A helical minibinder against an AraC effector-binding domain

The starting design was a 63-residue minibinder that laid two helices against its target, an AraC effector-binding domain-containing protein from Bacillales. All structures and binding outcomes described here were computed, and none was measured.

Target sequence: MNFRFVSRESFKIVGIKKTSPIHKIGVFVPGIDQTTHEDMQTYFEQVTMEKVNEILYIAVDHTDNLVDYYFGFETTAECPKSLVELIISKQKWAVFNLSSTSPQTLYNTWYYLFSEWFPTNGYELVANAQFFRVLKVDASYELWVPVARSKL

Starting binder sequence: MRRSRRERLREAYREAVRLLEENKDVLEEAEEKAEESGDPIEFLLVFISFMAYIAQVIREILG

Computed backbone of the complex, before any changes:
């Protein structure tokens, strides 16, 4: 599978937040209530007066059986009162290019991650934020997974 | 029972794979719902939720 490493300094996301109890797959995700990707881009551009080229769909893991979902975009500007901000810490990422968001592609990606990539590459999943990066122009998708080199 | 970190990591990855295999039909159902709405974001939310769930399972195995 095609992937790359990216090390990033801390950066900021502004957007909307929903908090939910962590659930087994597919039960409840507090959503944007049938809001489309384009509707979010339009809303964020109107509220911030910035160009929004991509939206991040972020899950932040908690130790208390909660998950925070953030849907937003990267910016260095001050967060407006109608939105919330999230600071993503300095982190090494394994970035996987996705040809589609089809269930088969996403399932195969996760299956590969846990059956082959993590077991053989000397890296482990860091319990932290992970996200899909959705590019406006071509509906291209990247899965960003926080990783650290395994210790002996 | 005291298991090495390497052994616990292998256990965590096997559990992640098992959960994926057990829930493949849930992911297929989520796709059907996304197609009906014409909006892929609901499907992305299911995947993000799954990643959060798997991360928690791994953390609990690692202690």
């Amino acid at each position: 599978m095609n992937f790359r490493f990216v090390s990033r300094e801390s950066f900021k996301i502004v957007g909307i937040k929903k908090t939910s109890p962590i659930h087994k797959i597919g039960v409840f995700v507090p959503g944007i209530d049938q809001t489309t990707h384009e509707d979010m881009q339009t809303y964020f551009e109107q509220v911030t007066m910035e160009k929004v080229n991509e939206i991040l769909y972020i899950a932040v893991d908690h130790t208390d059986n909660l998950v925070d979902y953030y849907f937003g975009f990267e910016t260095t500007a001050e967060c407006p009162k109608s939105l919330v901000e999230l600071i993503i810490s300095k982190q090494k990422w394994a970035v996987f290019n996705l040809s589609s968001t089809s269930p088969q592609t996403l399932y195969n990606t996760w299956y590969y991650l846990f059956s082959e990539w993590f077991p053989t590459n000397g890296y482990e999943l860091v319990a932290n934020a992970q996200f899909f990066r959705v590019l406006k122009v071509d509906a291209s998708y990247e899965l960003w997974v926080p990783v650290a080199r395994s210790k002996l | 029972m005291r298991r090495s970190r390497r052994e616990r990591l292998r256990e965590a990855y096997r559990e992640a794979v098992r959960l994926l295999e057990e829930n493949k039909d849930v992911l297929e159902e989520a796709e059907e719902k996304a197609e009906e709405s014409g909006d892929p974001i609901e499907f992305l939310l299911v995947f993000i939720s799954f990643m959060a769930y798997i991360a928690q399972v791994i953390r609990e195995i690692l202690g």

On the binder's first helix, Y13, A16, V17 and L20 covered an aromatic surface formed by target Y107, W110, Y111, F114 and F118. The second helix set L44, L45 and I48 against the target's strands, and F47 and M51 against target W110. Near the binder's ends, R5 made a salt bridge with target E124 and R59 with target D61.

Each candidate was made from the best design so far, called the parent, and compared with it. Residues belong to the binder unless marked as the target's.

R5Q/Y13M/L20V yielded a binder predicted to grip the target less firmly than the starting design, which remained the parent. Glutamine at position 5 gave up the salt bridge to target E124, and L9 lost its contact there too. M13 and V20 still lay on the aromatic surface, but E21 lost its hydrogen bond to target Y111. Both the missing charge and the smaller side chains may have contributed.

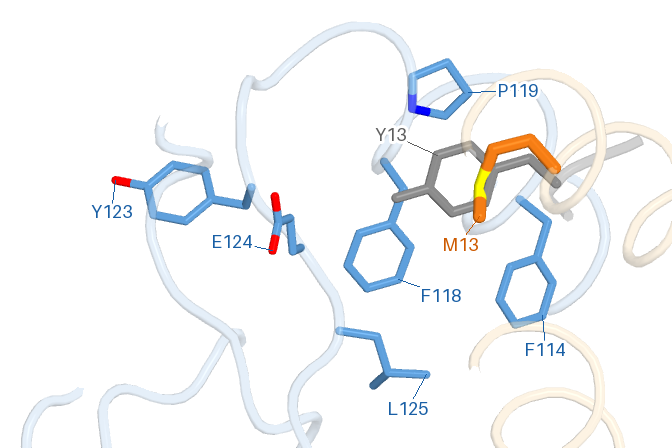
Y13M near target F114, F118 and P119, with the old side chain in gray, the new one in orange and target residues in blue. Each close-up shows one of several predicted models, with close polar atoms joined by dashes; a bond that most other predictions lack is treated as absent in the text.

For D39T/S49Y, binding was expected to hold about level, and the parent stayed. Position 39, in the binder's loop, had little contact to lose. On the second helix, S49 had hydrogen-bonded to target Y69, whereas tyrosine rested against target I25, F28 and Y69 without that bond. The added packing may have roughly repaid the polar loss.

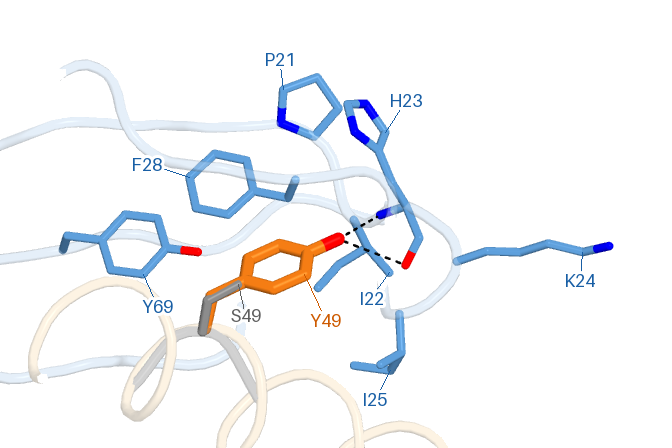
S49Y with target I25, F28 and Y69.

S49N, within the binding region, favored binding in the prediction. Asparagine kept the hydrogen bond to target Y69, added bonds to the backbone of target P21 and H23, and touched target V29. Its amide reaches farther than a serine hydroxyl and has separate donor and acceptor groups, which probably suited the exposed backbone in and beside this target loop. The candidate became the parent.

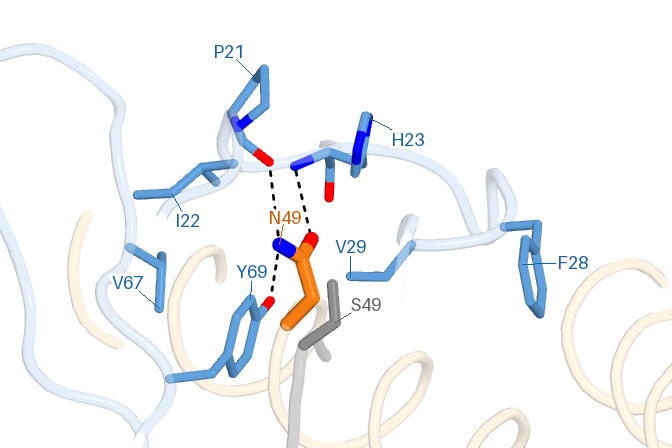
S49N with target P21, H23, V29 and Y69.

Predicted affinity after E21Y/L45Q/L62R was reduced, and the changes were dropped. Y21 lost the glutamate's hydrogen bond to target Y111 and only grazed target Y107. Q45 traded leucine's packing against target V29 and F71 for a bond to the backbone of target I32. R62 gained a salt bridge with target E124 and a bond to the backbone of target L125, but the new polar contacts apparently could not cover the losses.

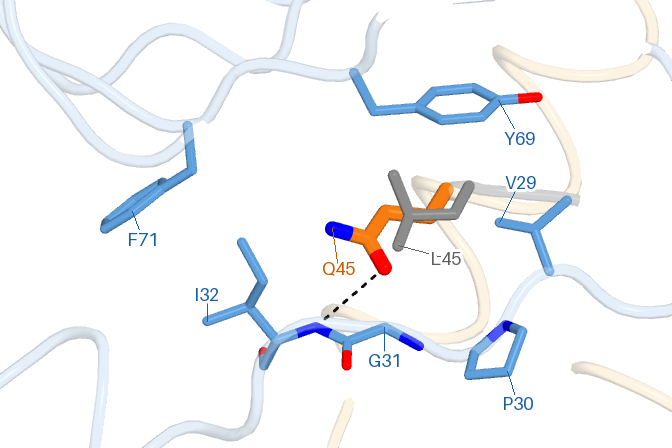
L45Q with target V29, G31, I32 and F71.

Carrying L9E/M51L, the binder formed a weaker modelled interaction than the parent did. L9 had rested against target E124, so glutamate there brought like charges together. L51 kept methionine's contact with target W110 and also touched target Q130. Repulsion at position 9 was the more obvious explanation, although neither change was tried alone.

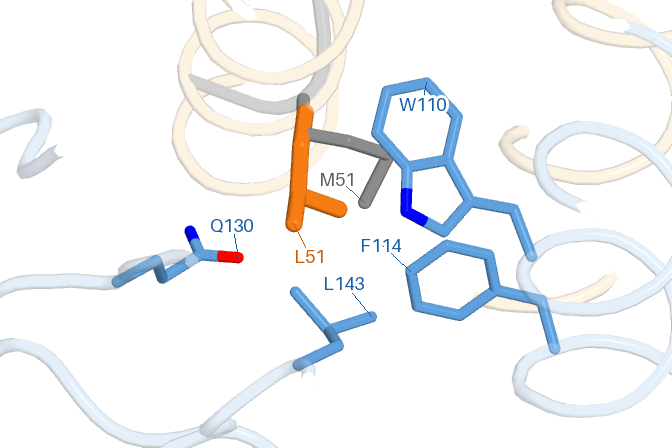
M51L with target W110, F114 and Q130.

With R5V/A16E/E31S, computed binding came out weaker than for the parent. V5 lost the salt bridge to target E124, although R10 formed one instead, and S31 stayed against target P103. E16 hydrogen-bonded to target W110, but it also put a carboxylate against target F114, where alanine had sat. Stripping water from a charge on an aromatic surface is costly and may have outweighed the new bond.

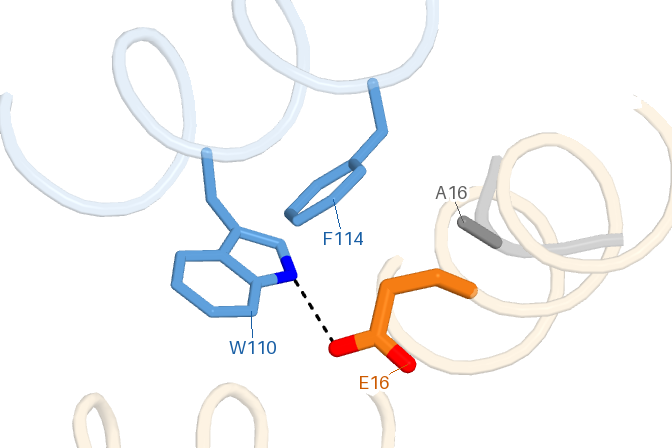
A16E with target W110 and F114.

L20Q/K24R/F47V gave a binder expected to hold the target less firmly than the parent. Q20 bonded to the backbone of target Y111 but no longer packed against target Y107 or Y111. V47 kept target L106 and W110 and reached target F132, while losing target P103 and Y107. R24 added a hydrogen bond to target Y107, yet thinner nonpolar cover around that ring plausibly mattered more.

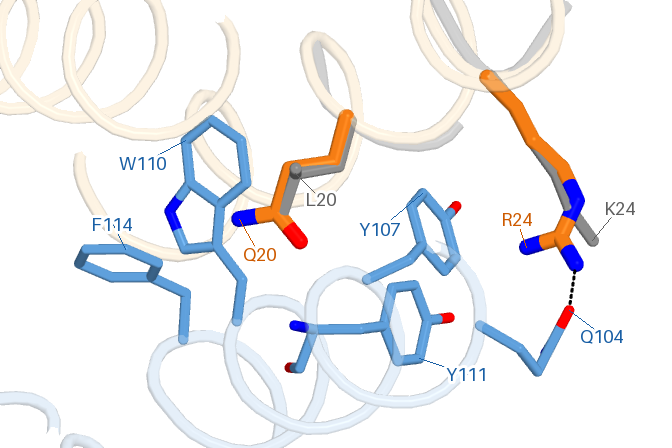
L20Q and K24R with target Y107, W110 and Y111.

For L44I/Y53R, binding was predicted to fall. I44 met target Y57 and F132 as leucine had. Y53 had lain along the target loop at I22, H23 and K24, whereas arginine touched target I22 and I25. A flat ring may have fitted that loop better, though isoleucine's branching close to the helix backbone could also have carried a cost.

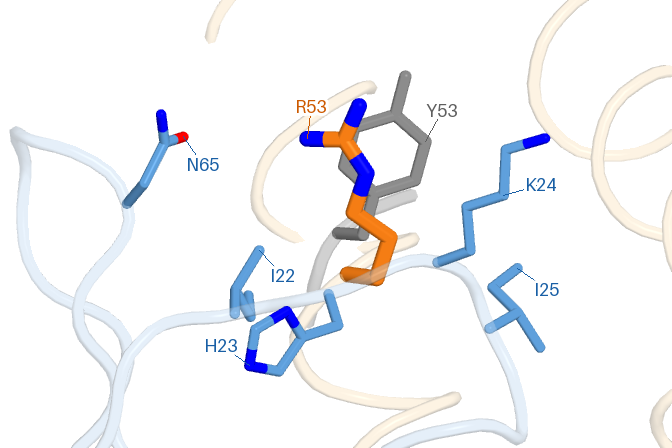
Y53R with target I22, H23, K24 and I25.

L20Y, on the binding face of the first helix, disfavored binding in the model. Tyrosine touched target Y107, W110 and Y111 just as leucine had, but neighboring E21 lost its packing against target Y111, and K24 lost target Y107. Because this change came alone, it suggested that the larger ring crowded a site that leucine already filled well.

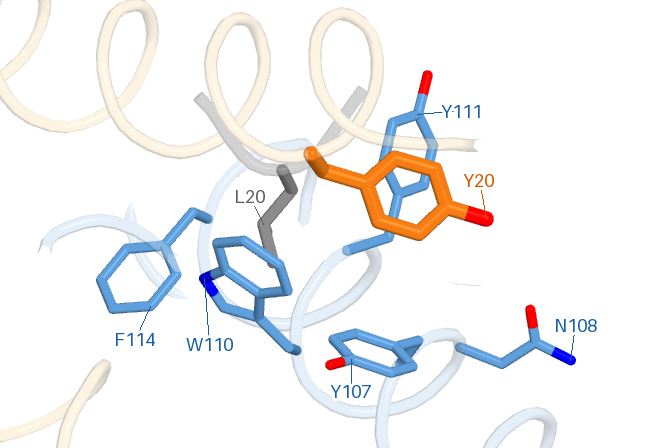
L20Y with target Y107, W110 and Y111.

Computed affinity after I41N was essentially unchanged. Near the start of the second helix, asparagine retained isoleucine's contact with target Y57 and let go of target H37. This position therefore seemed not to require a hydrophobic side chain. The change was not kept, and the parent still carried only S49N.

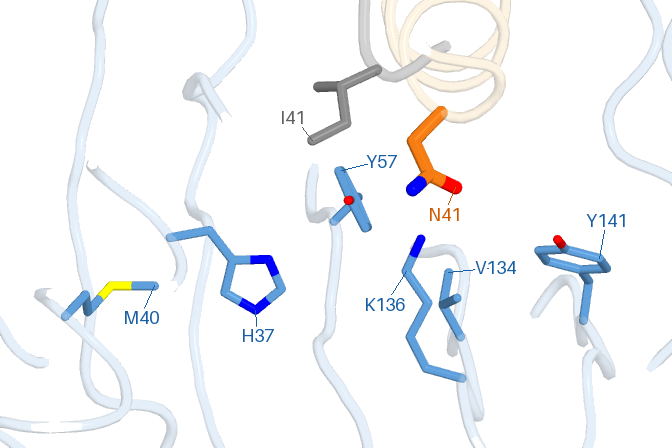
I41N with target H37 and Y57.

Carrying E42M/F43A, the binder made a stronger predicted interaction than the parent. The changed residues' own contacts did not explain it: E42 had leaned on target F28 and F43 on target P103 and L106, while their replacements scarcely reached the target. On the first helix, however, L27 now met target P103 and Y107, and E29 met target G26. Removing the bulky ring may have let that helix settle closer. Both changes joined S49N in the new parent.

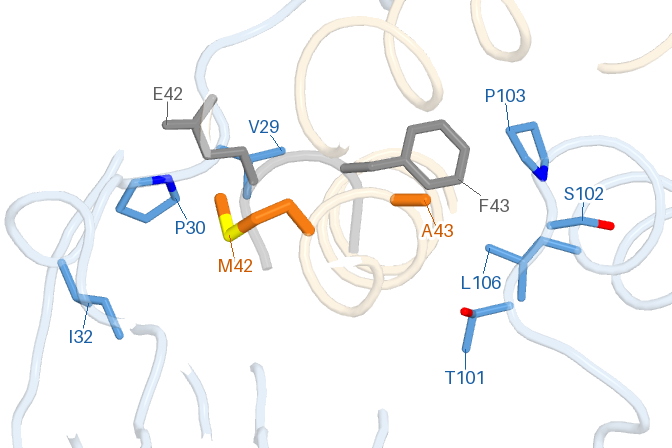
E42M and F43A with target V29, T101, P103 and L106.

With L19F/E21D, modelled binding was weaker than for this new parent. F19 found a contact with target K24 that leucine had not made. Aspartate at position 21, one methylene shorter than glutamate, lost both the hydrogen bond and the packing with target Y111. As the charge was conserved, any cost at that position probably came from reach.

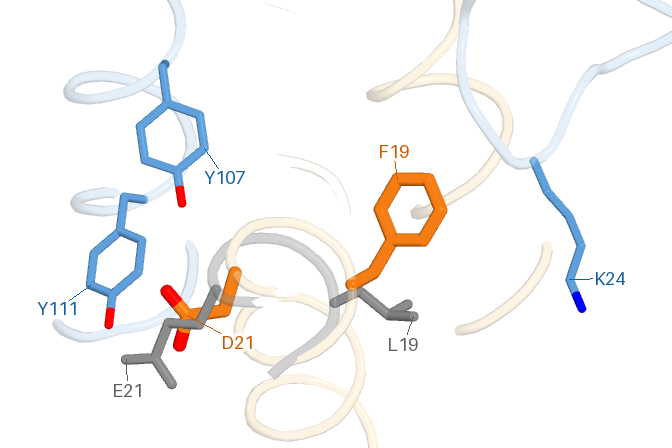
L19F and E21D with target K24, Y107 and Y111.

Y13F/P40L/R59D produced a binder with a looser predicted grip than the parent's. F13 preserved the packing against target F114, F118 and P119, and position 40 remained at the fringe of the interface. D59 lost arginine's salt bridge to target D61 and its contact with target A127. Reversing the charge beside an acidic partner was the likeliest cause.

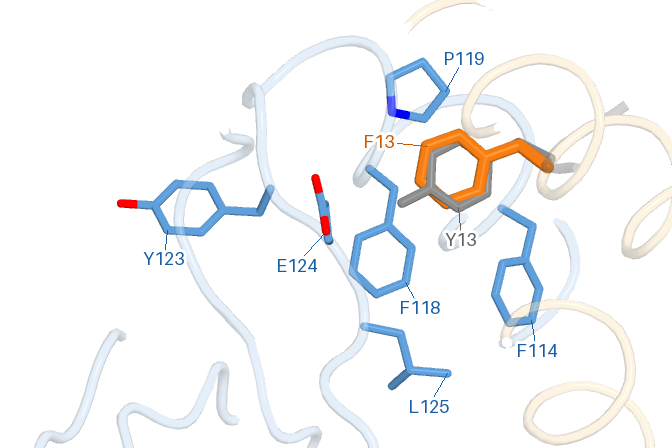
Y13F with target F114, F118 and P119.

For Y13M/V17N/L20V, the model expected binding to fall sharply. V17 had nestled among target Y111, F114 and S115, but asparagine kept only target S115, bonding to its backbone. M13 and V20 retained their packing partners, though the backbone hydrogen bond between position 20 and target Y107 disappeared. Y13M and L20V had appeared together in a milder loss, so suspicion fell on a polar amide among aromatic rings, with the caution that the earlier parent and third change were different.

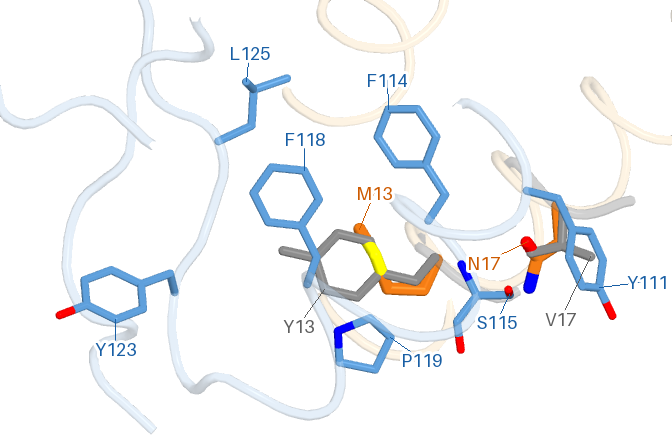
Y13M and V17N with target Y111, F114, S115 and F118.

L20V/P40E was computed to disfavor binding. E40 gained a salt bridge with target K136, where proline had only brushed target T101. V20 still touched the same aromatic residues, but the backbone bond with target Y107 was lost, as was the bond from E21 to target Y111. The latter had vanished in every candidate containing L20V, hinting that valine altered how the first helix sat.

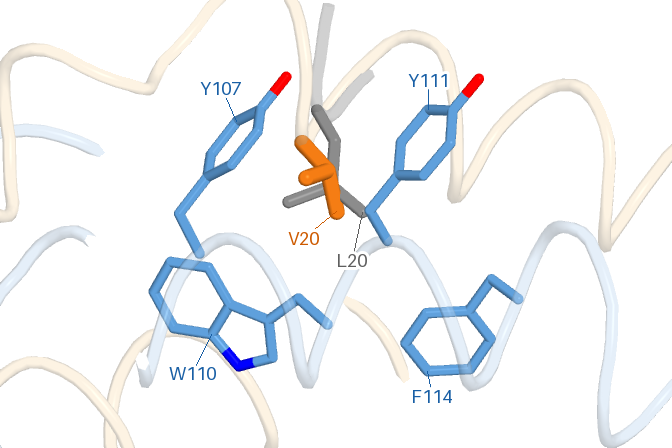
L20V with target Y107, W110 and Y111.

Expected affinity after E31D/Q56Y/R59K was lower than the parent's. D31 stayed against target P103. Y56 exchanged a hydrogen bond to target N65 for contact with target I22, and K59 kept the salt bridge to target D61 but lost target A127. This polar patch may have preferred glutamine's amide and arginine's broad guanidinium group, though their effects could not be separated.

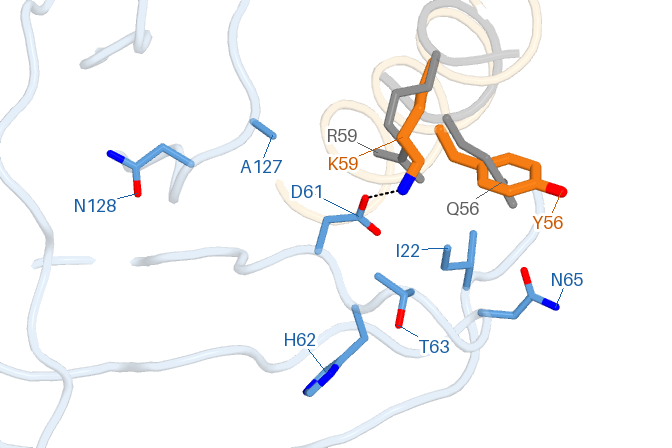
Q56Y and R59K with target I22, D61, N65 and A127.

Carrying Y13M/N23L/E29L, the binder had a weaker computed interaction than the parent. M13 again kept tyrosine's partners. L23 drew away from target I25, and L29 touched target F28 in place of glutamate's contact with target G26 and bond to the backbone of target V27. Leucine side chains cannot hydrogen-bond to a loop, which may have mattered, but the missing ring at position 13 was also a possible cause.

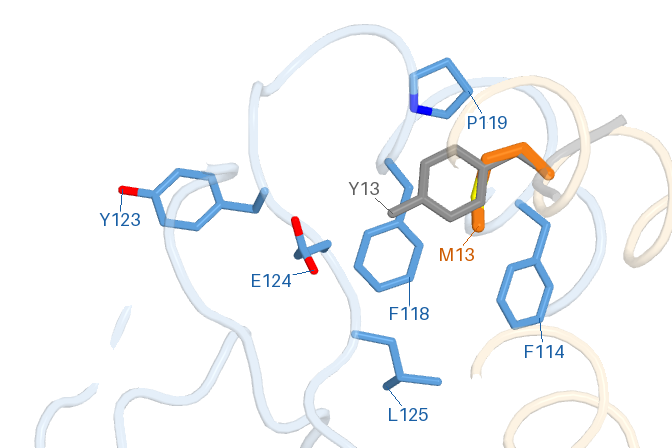
Y13M with target F114, F118 and P119.

With I41L/M42K/A55F, predicted binding came out stronger than for the parent, and the changes were kept. L41 retained target Y57 while losing target V134 and Y141, and K42 made no lasting contact. A55 had hardly reached target L125, whereas phenylalanine fitted against target W110, L125, A127 and Q130. Y13 also gained a hydrogen bond to the backbone of target L125. Filling unused space with an aromatic ring was the most plausible source of the gain, although A55F was not tested alone.

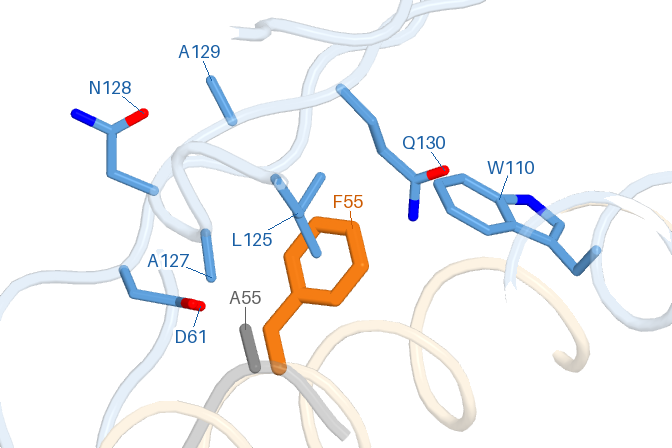
A55F with target W110, L125, A127 and Q130.

That candidate was the best design overall. It differed from the start by I41L/E42K/F43A/S49N/A55F and was predicted to bind far better, with a confidently modelled interface.

Final binder sequence: MRRSRRERLREAYREAVRLLEENKDVLEEAEEKAEESGDPLKALLVFINFMAYIFQVIREILG

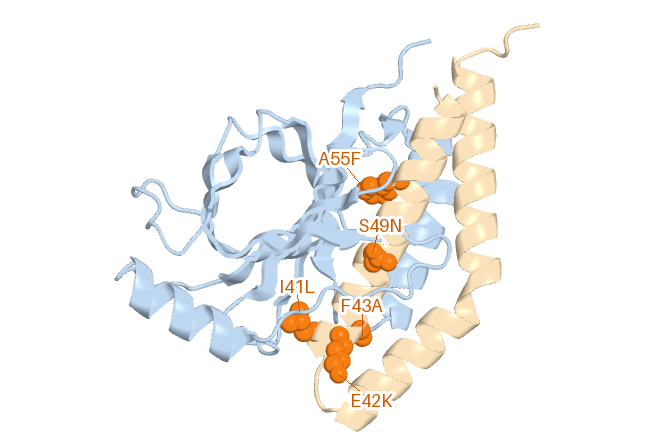
The whole final complex, with the target in pale blue, the binder in pale orange and side chains that differ from the start as orange spheres.

Taken together, the predictions favored a closely fitted, largely nonpolar face against the target's aromatic helix, from Y107 to F118. The binder supplied it with Y13, a small A16, V17 and L20, backed by F47, M51, I54 and I58. Leucine at position 20 did better than tyrosine in a direct comparison, and every candidate with valine or glutamine there fared worse. Over the target's strands, the favored design kept hydrophobic L44, L45 and I48 and placed an aromatic ring at position 55.

Around that core, the predictions favored polar side chains long enough to reach a specific partner. The clearest case was asparagine at position 49, which bonded to target Y69 and to nearby backbone, that of target F28 in the final complex. The best design also kept E21 for target Y111, Q56 and aromatic Y53 for the target's loops, and R5 and R59 for target E124 and D61. Positions 41 and 42 were tolerant, and position 43 did not need its ring.

The changes to avoid, judging mostly from candidates that combined several, were polar or charged groups at positions 16, 17, 20 and 45, acids facing target E124 or D61, and shorter side chains at positions 20, 21 and 47. A new hydrogen bond or salt bridge generally did not rescue predicted binding when the fit on the aromatic surface had been disturbed.